# Nanobody mutations against an Alkaliphilus XRE-family regulator

The target is an XRE-family helix-turn-helix DNA-binding transcriptional regulator from Alkaliphilus, possibly a single domain of it.

Target sequence: MNFSARLKILRERKGLRQEDLALILNISRQAISNYEQGTRFPKDENLLITIADFFEVSTDYLLGRDYFPTELKKLVKDNDVTYEARKKSLIKQLTNRAEKLPEELIQRLISLLEALPSD

Starting nanobody, numbered sequentially along the chain: QVKLEESGGGLVQAGGSLRLSCAASGSTFTLGSMGWFRQAPGKEREFVADITRRSGRTYYADSVKGRFTIYRDNYKNTVYLQMNSLKPEDTAVYYCNAFDSYTIGNYWGQGTQVTVSS

Computed backbone of the complex, before any changes:
């Protein structure tokens, strides 16, 4: 799947009209139409970066070099404040539930966690 | 299954202010965005504002720049739309939207009515 198809999918899946995306990217609607039809390609790297930043996908995905929109490591080790806040909340929930478990079950859970890959 | 709950809509005089809230619950995602669209009677739904989840970048439709501000509370998984200097043309149903960049998934709230009287 190439740039034109991926741009169209991202725009449509986010519920944006071509004019909405054009306004967001500070370009013409005709440019969006040309990119989605494959008749033109962005001529400067800053536009590609801006597109990637807006959709929070990798440029490798946009350019057809990656199968997935983002790397798994970014889902887990991202510095996103929203990610950090959700992770802390989930850890608190895990801790609270574990406190109610018998010690034997906690020991088994710890053993399971120790068996998982560390990176 | 992400659930979006909107609040804060209502009736307001022209020149007034409202703050919309949208709380996300259910499945969590770390990349993507949350934002607002609106639809007036007889018109297409249009983009209003968006904030990215990782970087916190904000984006606005030209018609609301300088009057509306989108921001987020990362701990509550909530986004807000502060709407100032409201005009009758802002009258619409406002929909919260969430976009998950990993699954390319899109989620919508039920909508909240904003009515601006002259």
């Amino acid at each position: 799947m190439n740039f034109s198809a991926r741009l169209k999918i991202l725009r449509e899946r986010k519920g944006l009209r071509q004019e909405d995306l054009a306004l967001i990217l500070n370009i013409s609607r005709q440019a969006i139409s040309n990119y989605e039809q494959g008749t033109r390609f962005p001529k400067d790297e800053n536009l590609l970066i801006t597109i990637a930043d807006f959709f929070e996908v990798s440029t490798d995905y946009l350019l057809g070099r990656d199968y997935f929109p983002t790397e798994l490591k970014k889902l887990v080790k991202d510095n996103d404040v929203t990610y950090e806040a959700r992770k802390k909340s989930l850890i608190k929930q895990l801790t609270n539930r574990a406190e109610k478990l018998p010690e034997e079950l906690i020991q088994r859970l710890i053993s399971l966690l120790e068996a998982l890959p560390s990176d | 299954q992400v659930k979006l709950e909107e609040s804060g809509g209502g009736l307001v005089q022209a020149g007034g202010s409202l703050r919309l809230s949208c709380a996300a619950s259910g499945s969590t995602f770390t990349l993507g965005s949350m934002g607002w669209f609106r639809q007036a009677p007889g018109k297409e739904r249009e983009f209003v504002a968006d904030i990215t989840r990782r970087s916190g970048r904000t984006y606005y439709a030209d018609s609301v720049k300088g009057r509306f501000t989108i921001y987020r509370d990362n701990y509550k998984n909530t986004v807000y739309l502060q709407m100032n200097s409201l005009k009758p043309e802002d009258t619409a149903v406002y929909y919260c939207n969430a976009f998950d960049s990993y699954t390319i998934g899109n989620y919508w709230g039920q909508g909240t009515q904003v009515t601006v009287s002259s």

All structures and outcomes here are predictions from a structural model, unverified by measurement.

## Step 1: Arg53→Tyr + Tyr59→Met

In simulations of the complex, this CDR2 variant is predicted to bind far less favorably than the parent sequence, here the starting nanobody. The binder's Tyr59 rests against target Ile24 and Phe54, while its Arg53 only grazes target Glu56. The variant has no reliable pose. Losing an aromatic ring from a hydrophobic patch is a plausible cause, but either mutation could be responsible.

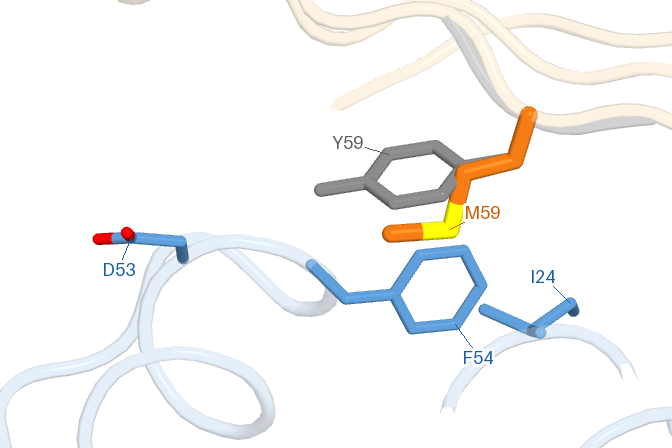
Tyr59→Met overlaid on the parent pose near target Ile24, Asp53 and Phe54, with the old side chain gray, the new one orange and target residues blue. Here and below, any dashes link polar atoms that lie close in one sampled model; the discussion ignores those that don't recur across predictions.

## Step 2: Tyr102→Phe + Asn106→Gly

This CDR3 pair is predicted to make the binder superior to the parent sequence, and it is carried forward. The pose shifts, and binder residue 102, now without its hydroxyl, trades target Phe68 and Leu75 for Leu112. The binder's Asn106 packs against target Arg13 and Lys14 and hydrogen-bonds to the Arg13 backbone, whereas glycine merely brushes Arg13.

Elsewhere, the backbones of binder Ser33 and Arg53 gain hydrogen bonds to target Glu56, binder Phe99 reaches target Leu10, and binder Arg54 escapes the like charge of target Lys74. These changes may outweigh the lost contacts, though neither mutation can be credited alone.

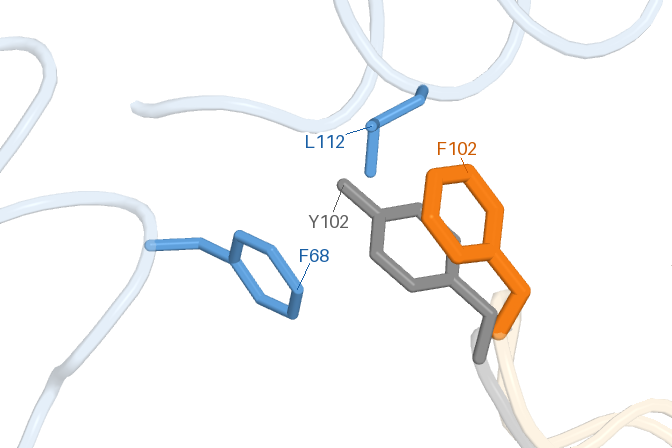
Tyr102→Phe with target Phe68 and Leu112, the old binder overlaid on the new pose.

## Step 3: Ser27→Asp + Tyr59→Gly

With these mutations in place, predicted binding falls sharply. The binder's Ser27, in CDR1, has no stable contact to lose, but glycine at 59 removes the whole side chain that covers target Ile24 and Phe54. No dependable pose emerges. Suspicion again falls on losing Tyr59, although the added negative charge may contribute.

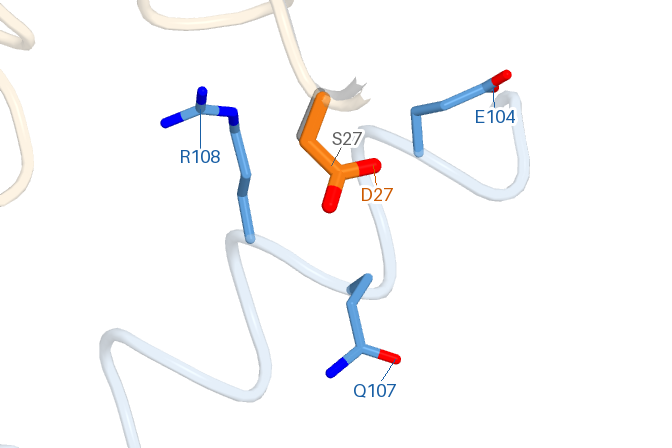
Ser27→Asp overlaid on the parent pose, with target Glu104, Gln107 and Arg108.

## Step 4: Asp100→Gly

The modelled effect of Asp100→Gly on target engagement is a large reduction. Neither residue at this CDR3 position touches the target consistently, so contacts do not explain the result. Glycine may loosen a loop whose neighboring residues need to stay in place.

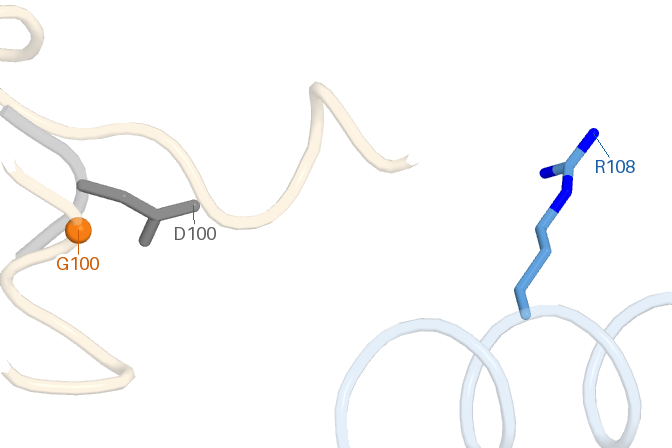
Asp100→Gly with target Arg108.

## Step 5: Phe99→Trp

The Phe99→Trp variant is predicted to bind more favorably than the parent sequence and replaces it. Tryptophan keeps this CDR3 position packed against target Leu10, Arg13, Lys14 and Phe55, and adds a hydrogen bond to the Phe55 backbone. Its indole offers a broader surface and an NH donor that phenylalanine lacks. That likely outweighs the loss of binder Arg57's salt bridge to target Asp53 and binder Ile104's packing against target Arg13.

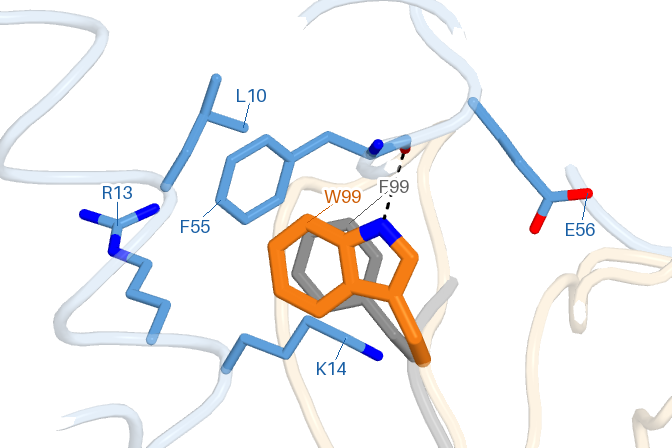
Phe99→Trp with target Leu10, Arg13, Lys14, Phe55 and Glu56, the old binder overlaid on the new pose.

## Step 6: Ser101→Leu

As modelled, Ser101→Leu makes the binder inferior to the parent sequence. The CDR3 serine sits against target Glu56 and hydrogen-bonds to its backbone. Leucine has no hydroxyl for that bond, and in a shifted pose its own backbone bonds to target Arg13 instead. Binder Ser33 also loses its backbone bond to Glu56. New framework contacts with target Gly15, Arg17 and Asp20 apparently do not compensate.

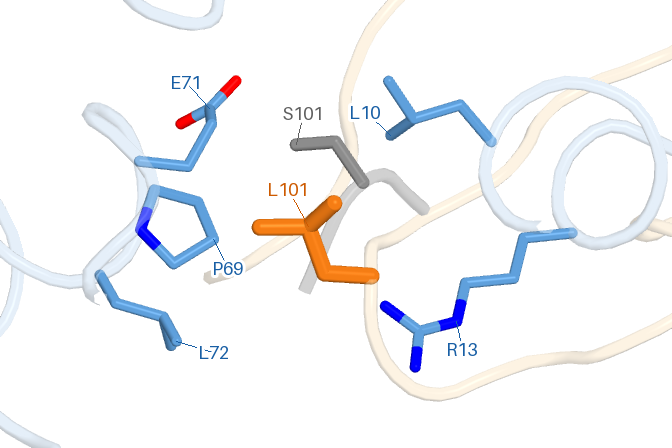
Ser101→Leu with target Leu10, Arg13, Pro69, Glu71 and Leu72, the old binder overlaid on the new pose.

## Step 7: Ser33→Lys + Ile104→Tyr

With this pair in place, computed binding drops steeply. The binder's Ser33, in CDR1, hydrogen-bonds to target Lys14 and, through its backbone, to Glu56. Its Ile104, in CDR3, lies against target Leu10 and Tyr61, with a backbone bond to Arg13. The model cannot place the variant with confidence. A lysine beside target Lys14 could be repelled, and tyrosine may fit the isoleucine's site poorly.

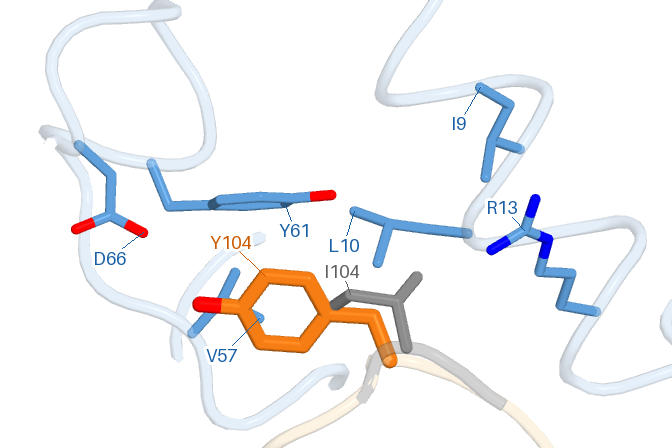
Ile104→Tyr overlaid on the parent pose, with target Ile9, Leu10, Arg13, Val57, Tyr61 and Asp66.

## Step 8: Gly32→Arg + Ser101→Gly

Predicted target engagement is greatly reduced by these mutations. Both binder positions lie at target Glu56, which CDR1 Gly32 touches lightly and Ser101 holds by a backbone-directed hydrogen bond. The variant's pose is too uncertain to read. Glycine, like leucine, removes the serine hydroxyl, while arginine may be too bulky here despite its complementary charge.

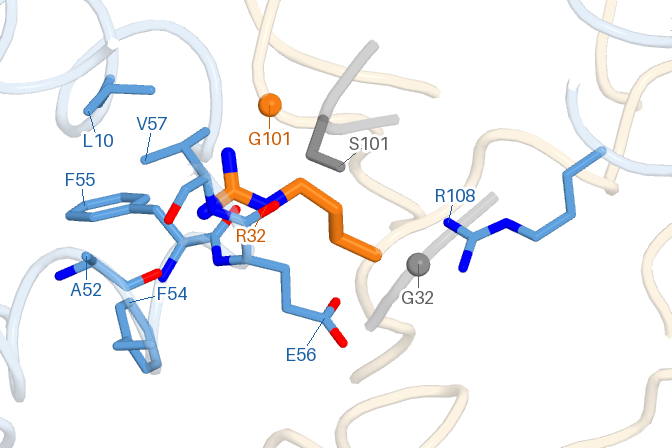
Gly32→Arg + Ser101→Gly overlaid on the parent pose, with target residues including Leu10, Phe55, Glu56 and Val57.

## Step 9: Gly32→Asn + Asp50→Tyr

In simulations, this variant is expected to bind much less favorably than the parent sequence. Binder Asn32 gains packing against target Glu56. In CDR2, Asp50 forms a salt bridge with target Lys14 and contacts Phe54, whereas tyrosine only packs against and hydrogen-bonds to Lys14. A neutral partner is probably a poor substitute for the carboxylate, though the mutation at 32 may share the cost.

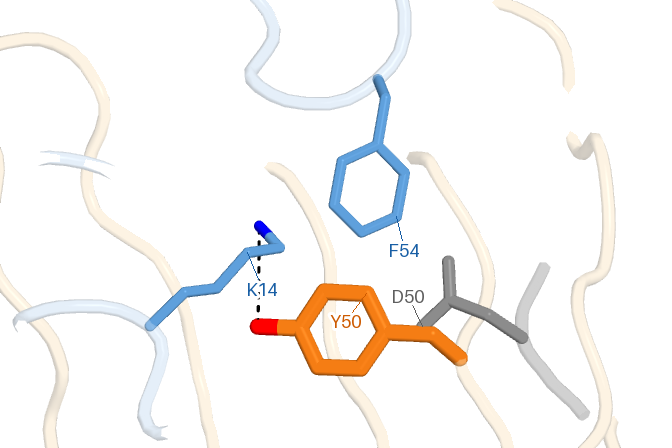
Asp50→Tyr with target Lys14 and Phe54.

## Step 10: Phe29→Ser + Gly105→Glu

These mutations are expected to make the binder superior to the parent sequence, and both are kept. The pose shifts. In CDR1, serine gives up the phenylalanine's contact with target Ile106 and finds no stable partner. In CDR3, Gly105 skims target Arg13, while glutamate skims Lys74. These sparse contacts do not explain the gain. An acid near a lysine-rich helix may help, as may the new pose, but the mutations are not separated.

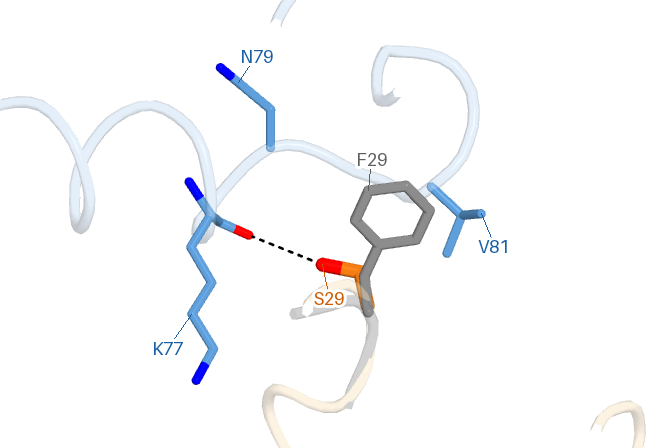
Phe29→Ser with target Lys77, Asn79 and Val81, the old binder overlaid on the new pose.

## Step 11: Asp50→Trp + Arg53→Asn

With this CDR2 pair in place, predicted binding falls. Binder residue 53 keeps its backbone hydrogen bond to target Glu56. Trp50 packs against target Lys14 and Phe54 but cannot form the salt bridge, and binder Ser33 also loses its bond to Lys14. New CDR1 hydrogen bonds to target Glu56, Lys77 and Asp80 seem insufficient. As with tyrosine at 50, the result suggests that Lys14 prefers a charged partner.

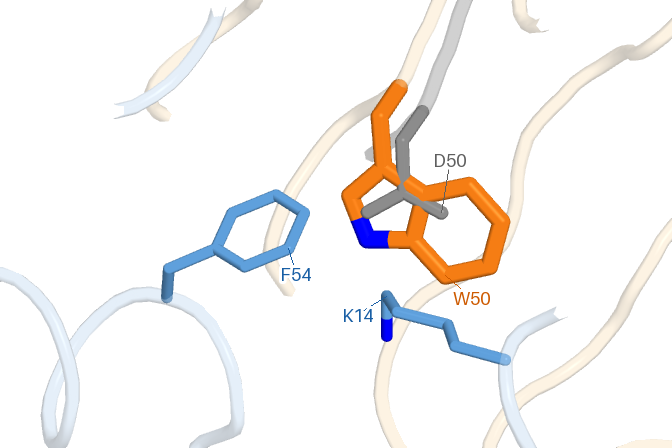
Asp50→Trp with target Lys14 and Phe54.

## Step 12: Arg53→Leu + Arg54→Pro

The computed effect on target engagement is a severe reduction. The binder's Arg53 bonds to target Glu56 through its backbone, and its Arg54 makes only glancing contact there. The variant settles into no trustworthy pose. Proline may distort the CDR2 backbone, and removing both positive charges near an acidic residue could also matter.

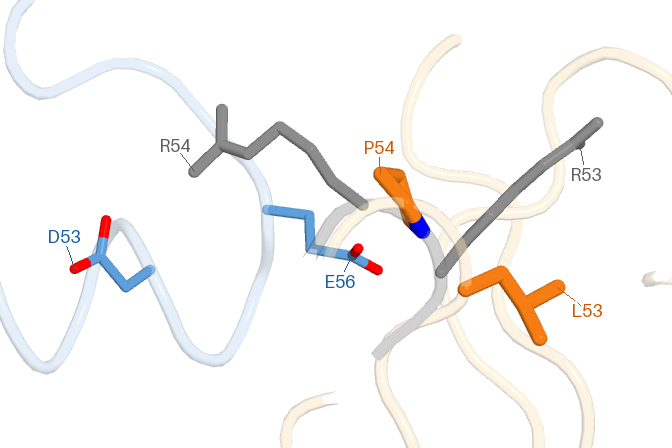
Arg53→Leu + Arg54→Pro overlaid on the parent pose, with target Asp53 and Glu56.

## Step 13: Phe102→Trp

The Phe102→Trp variant is predicted to bind about as favorably as the parent sequence, which is retained. In the current pose, binder Phe102 packs against target Phe68, Lys73 and Val76, and its backbone bonds to Lys73. Tryptophan keeps the Phe68 and Lys73 packing, loses Val76 and bonds to the Lys73 backbone instead. Binder Thr30 and Glu105 gain contacts with target Lys77 and Lys74, respectively. The exchanges appear to cancel.

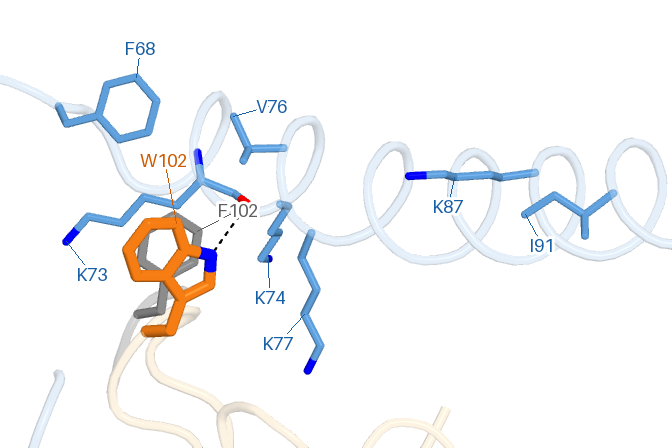
Phe102→Trp with target residues including Phe68, Lys73, Lys74, Val76 and Lys77.

## Step 14: Gly32→His + Tyr59→Val

This pair is predicted to leave the binder far inferior to the parent sequence. Binder Val59 still reaches target Ile24 but not Phe54, and binder Asp50 also loses Phe54. His32 packs against target Glu56, yet the backbone bonds to Glu56 from binder Ser33 and Arg53 disappear. Histidine may crowd that network while valine leaves the hydrophobic patch partly uncovered.

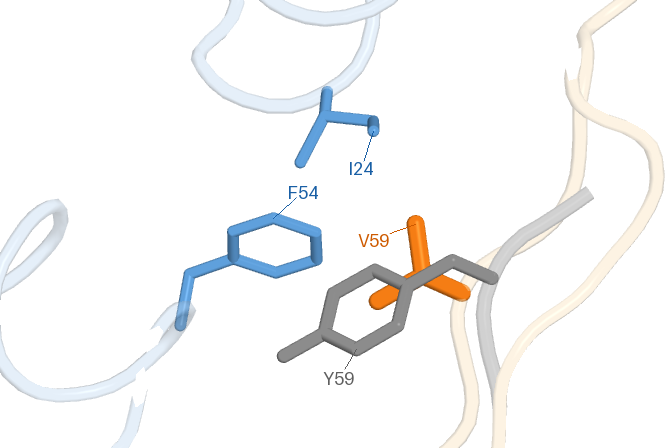
Tyr59→Val with target Ile24 and Phe54.

## Step 15: Gly106→Arg

With Gly106→Arg in place, modelled binding falls substantially. Where glycine scarcely meets target Arg13, the CDR3 arginine packs against Arg13 and Lys14 and bonds to the Arg13 backbone, much as the original asparagine does. Meanwhile, binder Glu44 loses packing against target Arg17, and binder Asp50 against target Phe54. Bulk and positive charge beside these basic residues probably cost more than the added contacts return.

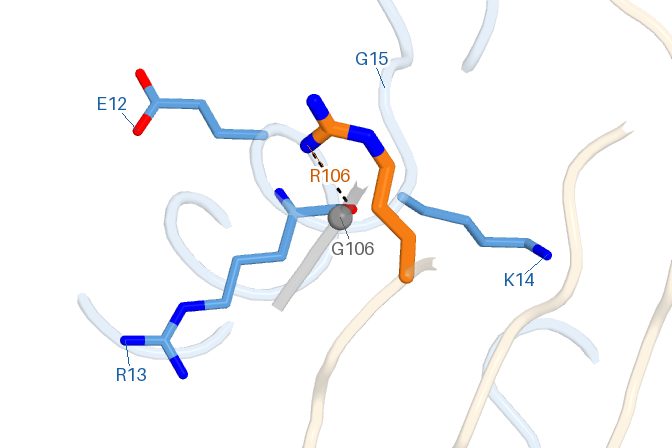
Gly106→Arg with target Glu12, Arg13, Lys14 and Gly15.

## Step 16: Ser29→Leu

Predicted target engagement with Ser29→Leu is comparable to that of the parent sequence, so serine stays. The binder's serine has no lasting contact, and leucine only brushes target Asp80. In this pose, the CDR1 position seems too peripheral for added hydrophobic bulk to matter.

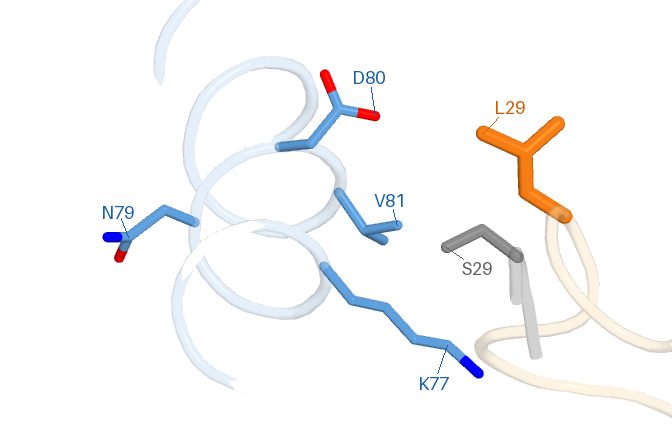
Ser29→Leu with target Lys77, Asn79, Asp80 and Val81.

## Step 17: Asp100→Asn + Ile104→Tyr

In simulations, this variant is predicted to bind less favorably than the parent sequence. Binder Asp100 now forms a salt bridge with target Lys77, which neutral asparagine loses. Tyr104 keeps the packing against target Leu10 and Tyr61 and adds Val57, but loses the backbone bond to Arg13. The pose shifts, and binder Ser101 releases target Glu56. Either mutation could be displacing CDR3.

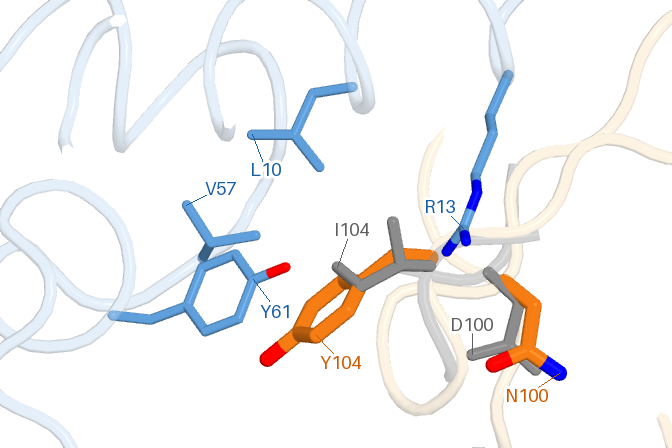
Asp100→Asn + Ile104→Tyr with target Leu10, Arg13, Val57 and Tyr61, the old binder overlaid on the new pose.

## Step 18: Asn97→Arg + Asp100→Tyr

As computed, these CDR3 mutations make the binder far inferior to the parent sequence. The binder's Asn97 only grazes target Lys14, while arginine bonds to the backbones of Arg13 and Lys14. Tyr100 loses the salt bridge to target Lys77, and binder Trp99 stops packing against target Phe55 as the pose shifts. Charge repulsion may contribute. So may losing Asp100, whose replacement by glycine is costly even before that bridge exists.

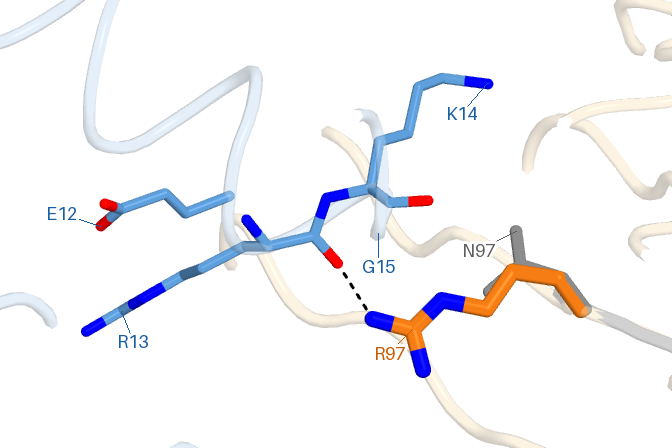
Asn97→Arg with target Glu12, Arg13, Lys14 and Gly15, the old binder overlaid on the new pose.

## Phe29→Ser + Phe99→Trp + Tyr102→Phe + Gly105→Glu + Asn106→Gly

The best design overall combines steps 2, 5 and 10. It is predicted to bind far better than the starting nanobody, and its interface is modelled with confidence.

Final sequence: QVKLEESGGGLVQAGGSLRLSCAASGSTSTLGSMGWFRQAPGKEREFVADITRRSGRTYYADSVKGRFTIYRDNYKNTVYLQMNSLKPEDTAVYYCNAWDSFTIEGYWGQGTQVTVSS

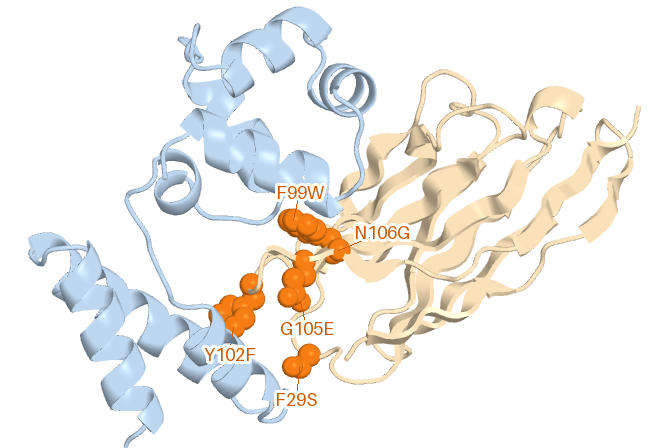
The final complex, with the target pale blue, the binder pale orange and side chains that differ from the start as orange spheres.

## What the predictions favor

At the center of the interface, the predictions favor tryptophan at binder position 99, against target Leu10, Arg13, Lys14 and Phe55. It is the only gain traced to a single mutation. Around it, they favor Asp50 and Ser33 to meet target Lys14, and Asp100, which pairs with target Lys77 and may also shape CDR3. Target Glu56 is held by binder Ser101 and the backbones of Ser33 and Arg53, with Gly32 apparently leaving them room.

Hydrophobic contacts flank this polar center. Binder Tyr59 covers target Ile24 and Phe54, binder Ile104 meets target Leu10 and Tyr61, and phenylalanine or tryptophan at 102 suits target Phe68 and Lys73. The nanobody's framework Phe37, Glu44 and Phe47 engage the target from Gly15 to Ile24, although no step mutates them. Binder position 29 accepts serine or leucine.

The predictions argue most directly against glycine at 100, leucine at 101 and arginine at 106. Paired mutations also count against replacing Gly32, Asp50, Tyr59 or Ile104, and against more positive charge near target Arg13 and Lys14, with less certainty about each cause. Added contacts alone do not bring better predicted binding, especially when the existing salt bridges or the bonds to target Glu56 are lost.